Q: The target is a DUF7793 domain-containing protein from Gammaproteobacteria, or possibly one domain of it: MEYDLNYCTIQHWDDDIALIEINDGIEIDATMAAELIHIANKELGSSFGILSNRINSYSLSFDAMAALANHENLAAVAIVVPSNKSRLLVDAQNFLISAIKKKPIKVFLDTTSATHWLKSTLQNKQNIPATTRQGLKTEE

The starting minibinder is: NDPDDKYQIKSLLKQVKEFSRAYGGKNPMDLDDFKVNDDDSFEEQVDEIYKLAKKVIANTGDPDFLAALNQ

Structure prediction before any mutation:
Amino acid sequence: MEYDLNYCTIQHWDDDIALIEINDGIEIDATMAAELIHIANKELGSSFGILSNRINSYSLSFDAMAALANHENLAAVAIVVPSNKSRLLVDAQNFLISAIKKKPIKVFLDTTSATHWLKSTLQNKQNIPATTRQGLKTEE
Amino acid sequence: NDPDDKYQIKSLLKQVKEFSRAYGGKNPMDLDDFKVNDDDSFEEQVDEIYKLAKKVIANTGDPDFLAALNQ
Repeated sequence: MEYDLNYCTIQHWDDDIALIEINDGIEIDATMAAELIHIANKELGSSFGILSNRINSYSLSFDAMAALANHENLAAVAIVVPSNKSRLLVDAQNFLISAIKKKPIKVFLDTTSATHWLKSTLQNKQNIPATTRQGLKTEE
Repeated sequence: NDPDDKYQIKSLLKQVKEFSRAYGGKNPMDLDDFKVNDDDSFEEQVDEIYKLAKKVIANTGDPDFLAALNQ
């Protein structure tokens, strides 16, 4: 399922992960952040991840950063950047977000690595034991 | 410098200043007077703002957070 807002696209990527791409030249404010997170939350449920594919130049207001940090159902964020230059910028922004609320946020140079990290991180947050642990009196 | 780079630097600095105000009650460390040097490279300007953000975060009193984020 895919959503095309005026300022971004949102699609179901994998598992409980939304892929978000913000359009070029957008400044995401708190209202926009709340809207896009709400759509992802509605589609994916109570513990979901965002893969933010930063292919365009955009910015976030401080209030938008706070909305992301404080959203209880957004469990992890992976940010894919096209270069080490963009990585430096995003690292500084992530530092601020993490000070507001401790939440797994990590920067990647490719979507494959970001997806793997999100899957692992979301699985840990769901804290589902290996399903069918049988108390292993059977040897193996 | 690329006009987009200048926009991103300005936005990042604004985010740090607003964080300092909102977190609060701590004295803002002359942030109203803080400026980056427009003649520095993008990377140098980002690094300078990141150092500022670390100082701002340290004033909030969470050193474990700094250790976890920065090697």

A: All structures and outcomes here are a model's predictions, plausible but unconfirmed by measurement.

Q: What does L to I at position 12, in the binder's first helix, do?

A: Predicted affinity falls, so the starting design stays the current lead. Isoleucine lies against the same target residues as leucine: L89, A92 and Q93. The contacts don't explain the loss, though a side chain that branches right beside the backbone may suit this patch, or the helix, less well.

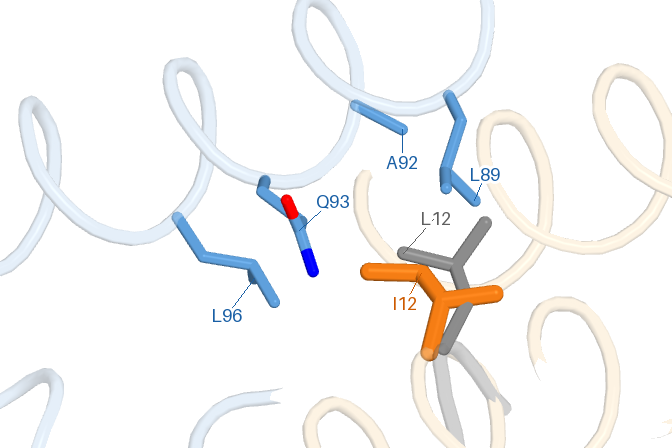
L to I at position 12 beside target L89, A92, Q93 and L96, with the old side chain gray, the new one orange and the target's residues blue. The close-ups each come from a single predicted structure, whose polar contacts are dashed; the text follows the consensus of the predictions, so the two can differ.

Q: How about Y to W at position 7 together with F to V at position 19, both in that helix?

A: The predicted effect is neutral, and neither replacement is kept. Binder Y7 hydrogen-bonds to target S59; tryptophan gives up that bond but spreads across target G25, S57, Y58 and S59. Meanwhile, binder F19 reaches target F62, L96, A99 and I100, whereas the shorter valine reaches only F62. A gain might be offsetting a loss, or neither may matter much.

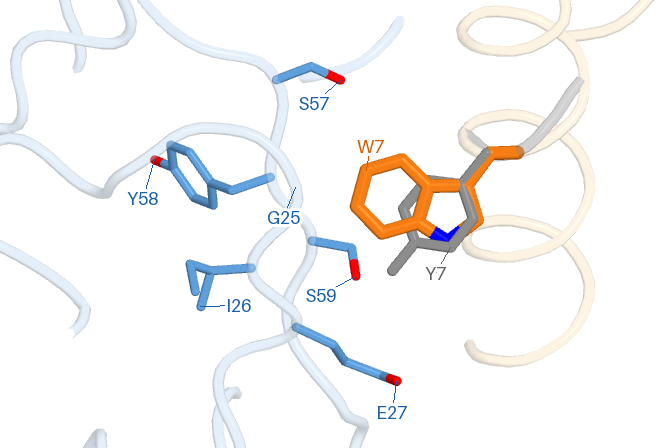
Y to W at position 7, with target G25, S57, Y58 and S59.

Q: What happens with A to V at position 68, in the third helix?

A: The modelled interaction is about as strong as before, so alanine stays. It has no steady contact with the target in this design, while valine meets target F95 and A99. Added hydrophobic contact does not automatically bring a benefit.

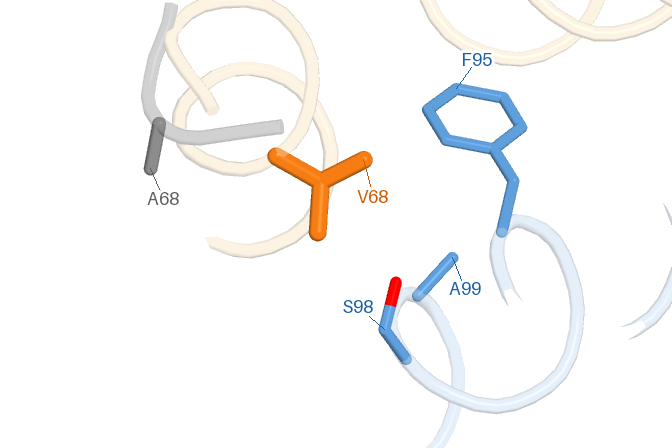
A to V at position 68 near target F95, S98 and A99, with the old binder laid onto the new pose.

Q: And A to K at position 53, in the second helix?

A: This mutant underperforms in silico by a wide margin and is dropped. The small alanine sits against target F95, but with lysine the model finds no reliable way to place the binder. A long, charged side chain probably cannot be accommodated beside that nonpolar ring, although without a dependable structure this remains an inference.

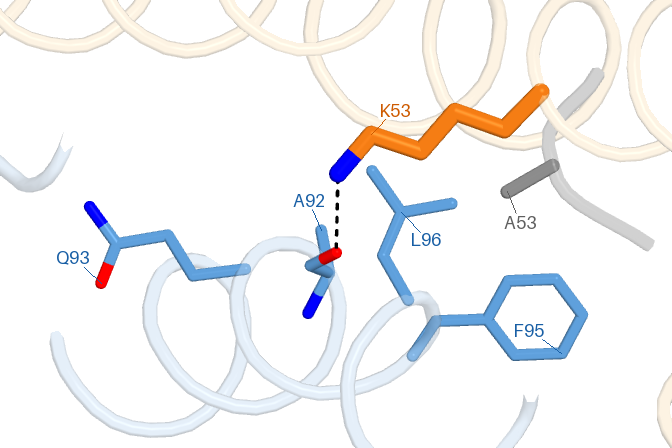
A to K at position 53, with target A92, Q93, F95 and L96.

Q: What comes of pairing L to F at position 12 with E to A at position 18, in the first helix?

A: Predicted affinity rises, and this mutant becomes the current lead. Phenylalanine covers target L89, A92 and Q93 as leucine does, but with a broader surface. Alanine keeps glutamate's contact with target F62 while removing a charge beside that ring. Elsewhere, binder V46 gains contact with target L89, and binder V16 loses target L96. Either replacement could improve the hydrophobic fit, and because they come together, neither can take the credit alone.

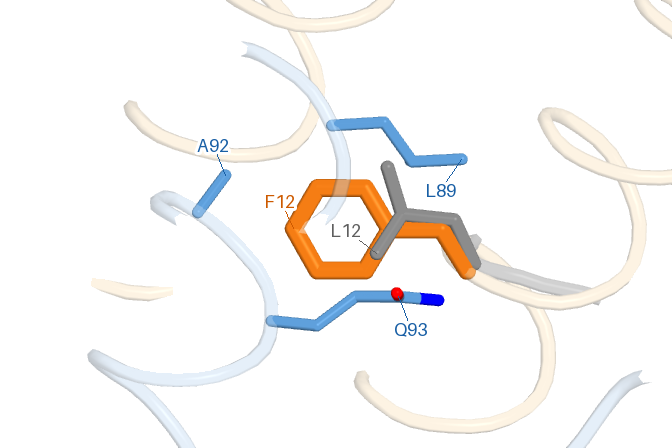
L to F at position 12, with target L89, A92 and Q93.

Q: With F12 and A18 in the binder, how does A to M at position 68 fare?

A: Predicted affinity holds level, and the replacement is not adopted. In the current lead, binder A68 already touches target A99, and methionine extends that reach to F95 and S98. As with valine, covering more of this surface brings no evident reward.

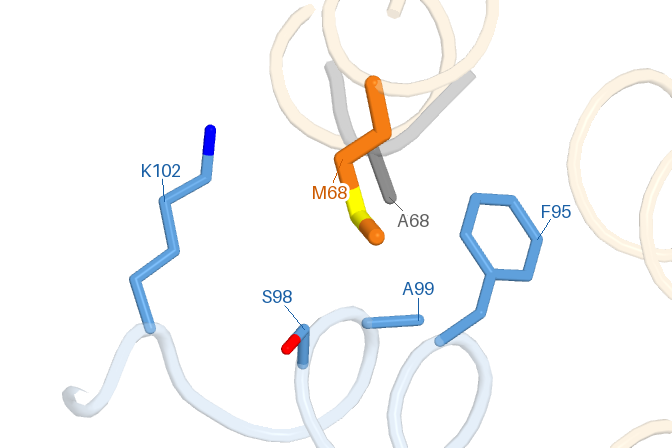
A to M at position 68, with target F95, S98, A99 and K102.

Q: What about F to S at position 12?

A: The modelled interaction gets much weaker, so phenylalanine stays. Where the ring rests on target L89, A92 and Q93, the small, polar serine only grazes L89. This suggests the patch needs nonpolar bulk, and the isoleucine result suggests that shape matters too.

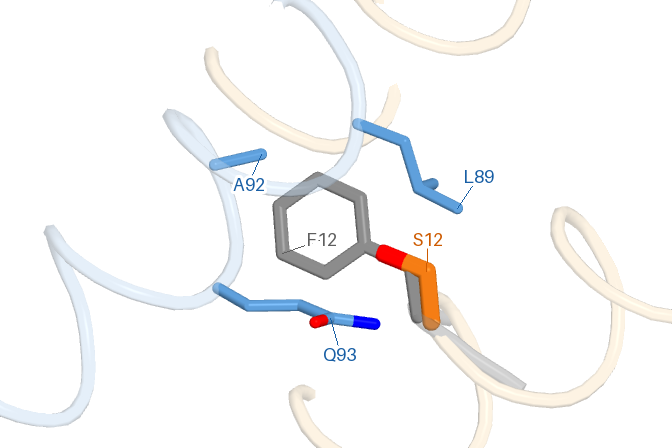
F to S at position 12, with target L89, A92 and Q93.

Q: Does Y to I at position 7 make a difference?

A: The predicted effect is negligible, and tyrosine is retained. Isoleucine loses both the hydrogen bond and the packing with target S59, leaving no lasting contact at all. Tyrosine therefore seems to contribute less than its interactions would suggest.

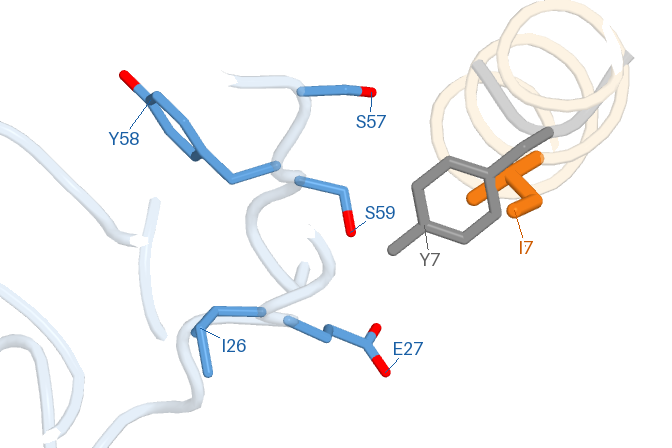
Y to I at position 7, with target I26, E27, S57, Y58 and S59.

Q: What does F to L at position 42, in the second helix, bring?

A: The predicted effect is negative, leaving the current lead in place. Binder F42 lies against target K85 and L89, while leucine keeps only K85. A salt bridge appears between binder D2 and target K85, but does not make up the difference. Hydrophobicity alone seems insufficient here; the ring's reach to L89 probably matters.

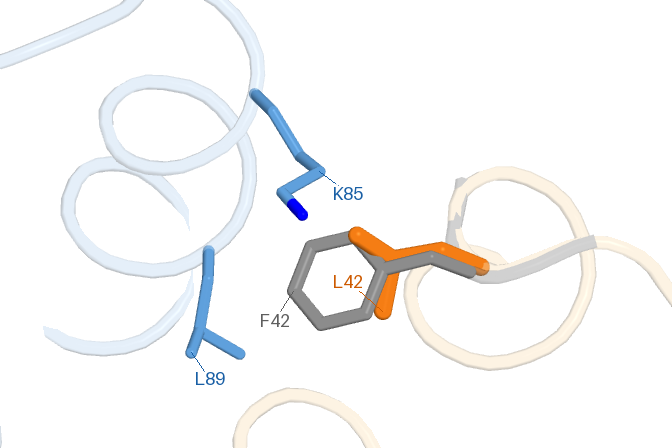
F to L at position 42, with target K85 and L89.

Q: How does K to N at position 14, in the first helix, compare?

A: It performs on a par with the current lead in silico and is set aside. Binder K14 forms a salt bridge with target E27, which the shorter, uncharged asparagine does not replace with any steady contact. Salt bridges exposed to water often add little, which may be the case here.

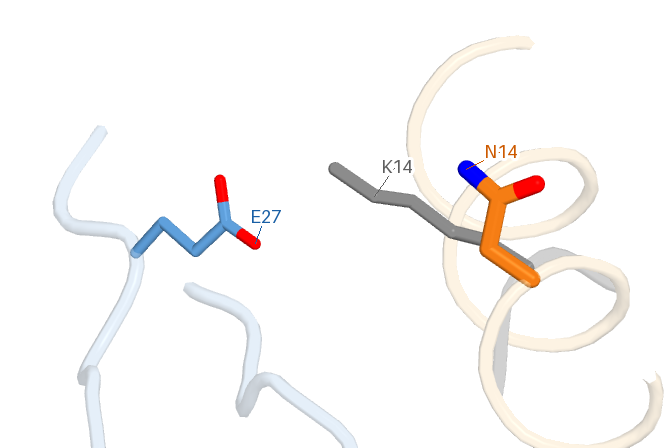
K to N at position 14, with target E27.

Q: And S to I at position 11, in the same helix?

A: No real shift appears in predicted affinity, so serine stays. It only brushes target S59 and L60, whereas isoleucine settles against S59. Target E27 also changes partners, losing its salt bridge with binder K14 and gaining a hydrogen bond from binder Y7. These exchanges may cancel, or each may be minor.

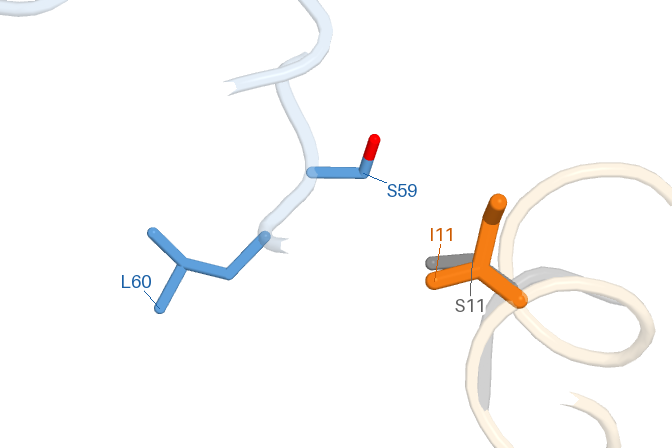
S to I at position 11, with target S59 and L60.

Q: What is the result of Y to F at position 7?

A: The modelled interaction gets neither stronger nor weaker, and the current lead stands. Lacking the hydroxyl, phenylalanine cannot hydrogen-bond to target S59, but its ring lies against Y58 and S59. Binder D4 also trades its hydrogen bond with target S57 for simple packing. Like isoleucine, this points to a tolerant position.

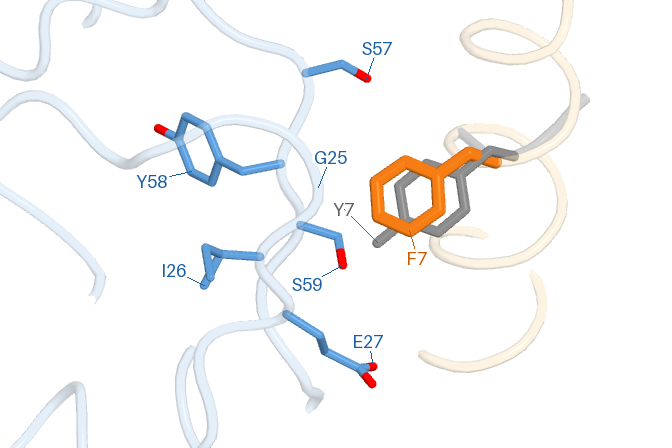
Y to F at position 7, with target E27, S57, Y58 and S59.

Q: What about F to Y at position 65 with A to T at position 68, both in the third helix?

A: Together their predicted effect is neutral, and neither is carried forward. Tyrosine keeps phenylalanine's packing against target A99 and adds a hydrogen bond to that residue's backbone. Threonine gives up alanine's contact with A99, while its own backbone hydrogen-bonds to target K102. Such bonds must displace bonds to water, which may explain the lack of net gain.

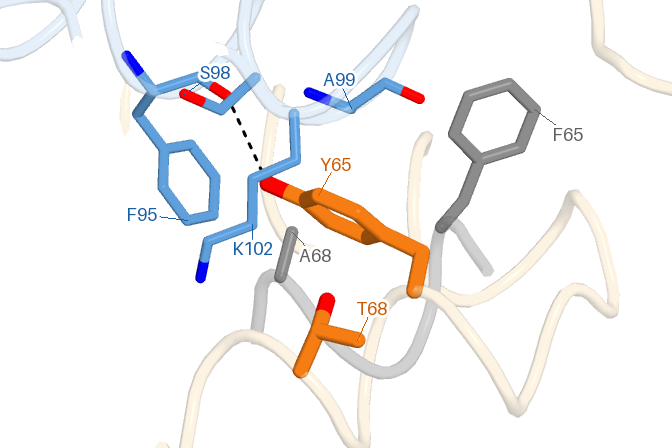
F to Y at position 65 and A to T at position 68 near target F95, S98, A99 and K102, with the old binder laid onto the new pose.

Q: How does F to Q at position 42 turn out?

A: Predicted affinity falls, and phenylalanine is kept. The polar, flexible glutamine makes only glancing contact with target K85 and L89, both of which the ring covers. Taken with leucine, this suggests the site prefers a large nonpolar side chain that spans them.

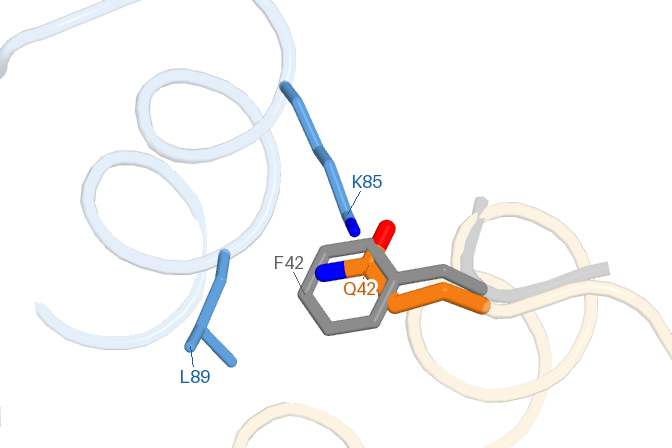
F to Q at position 42, with target K85 and L89.

Q: What happens with F to L at position 65?

A: The mutant outperforms the current lead in silico and takes its place. Leucine rests on target A99 just as phenylalanine does, so the local contact doesn't explain the gain. The differences lie elsewhere: binder Q15 now meets target F62, and binder Q71 hydrogen-bonds to target S98, while binder Q8 loses its bond to target R54 and binder A22 leaves F62. The smaller side chain may let the helices settle differently.

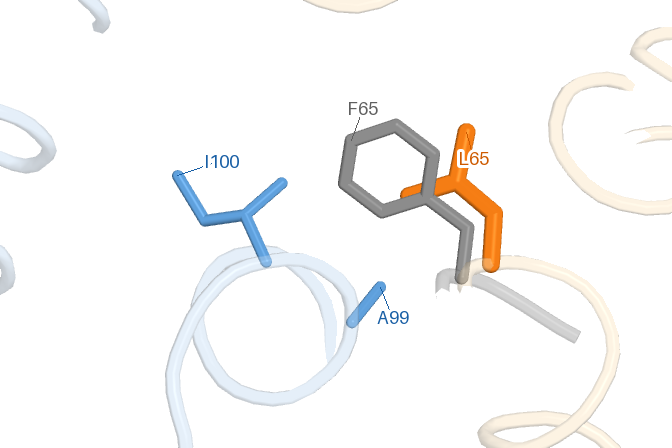
F to L at position 65, with target A99 and I100.

Q: With L65 carried forward, what does N to D at position 37, in a binder loop, do?

A: Predicted affinity is essentially unchanged, so asparagine remains. Neither side chain has a steady contact with the target, so the added negative charge has no obvious partner there.

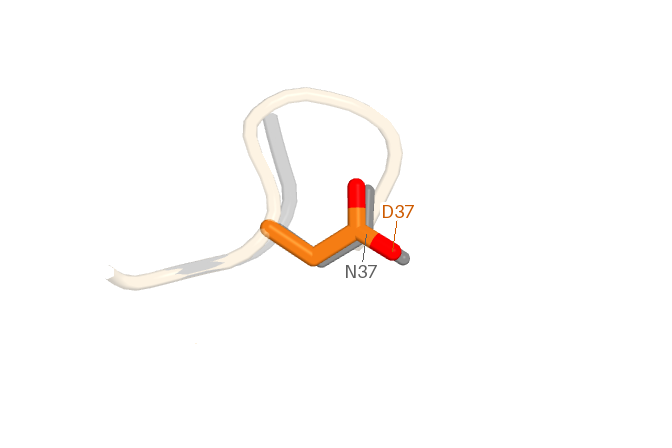
N to D at position 37, with no target residue close enough to be drawn.

Q: And Y to F at position 7 on this current lead?

A: Again the predicted effect is neutral, and tyrosine stays. Phenylalanine loses the hydrogen bond to target S59 and lies against Y58 and S59, while binder D4 switches from hydrogen bonding to packing with target S57. The hydroxyl appears dispensable in both settings.

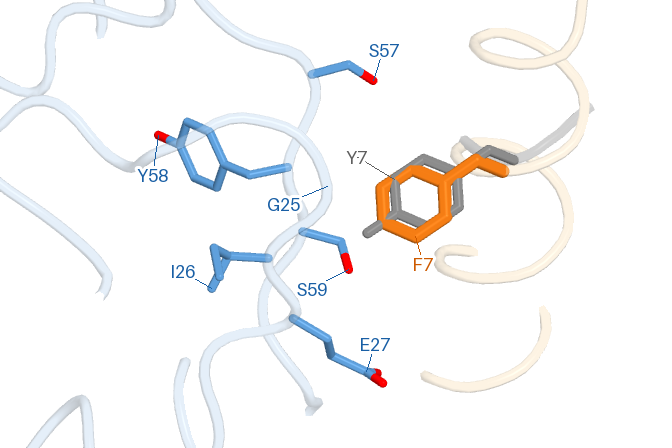
Y to F at position 7, with target E27, S57, Y58 and S59.

Q: Which design is best overall?

A: It is the one with L to F at position 12, E to A at position 18 and F to L at position 65. It far outperforms the starting design in silico, and its interface is predicted with confidence.

Its sequence is: NDPDDKYQIKSFLKQVKAFSRAYGGKNPMDLDDFKVNDDDSFEEQVDEIYKLAKKVIANTGDPDLLAALNQ

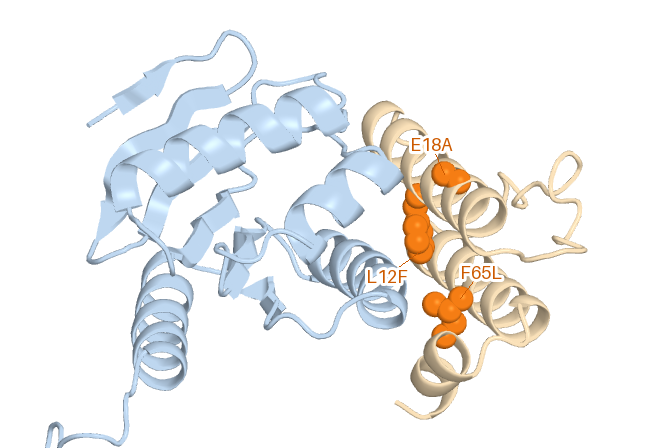
The whole final complex, with the target pale blue, the binder pale orange and the side chains that differ from the start as orange spheres.

Q: What does this target want from a binder?

A: The predictions favor well-fitted nonpolar side chains against the target's helical surface, especially around L89. That means phenylalanine at binder position 12, over target L89, A92 and Q93, and at position 42, across target K85 and L89. They also favor leucine over phenylalanine at 65, beside target A99. Alanine suits position 53, near target F95, and is compatible with position 18, beside target F62, though its separate benefit there is unknown.

Binder Q8, Q15, V46, Y50 and I57 also line the modelled interface, but no mutant tests them, and F19 changes only in a pair. Binder positions 7, 11, 14, 37 and 68 tolerate the replacements tried, with no predicted gain from extra contacts. The predictions argue against isoleucine at 12, leucine or glutamine at 42 and, most strongly, serine at 12 or lysine at 53.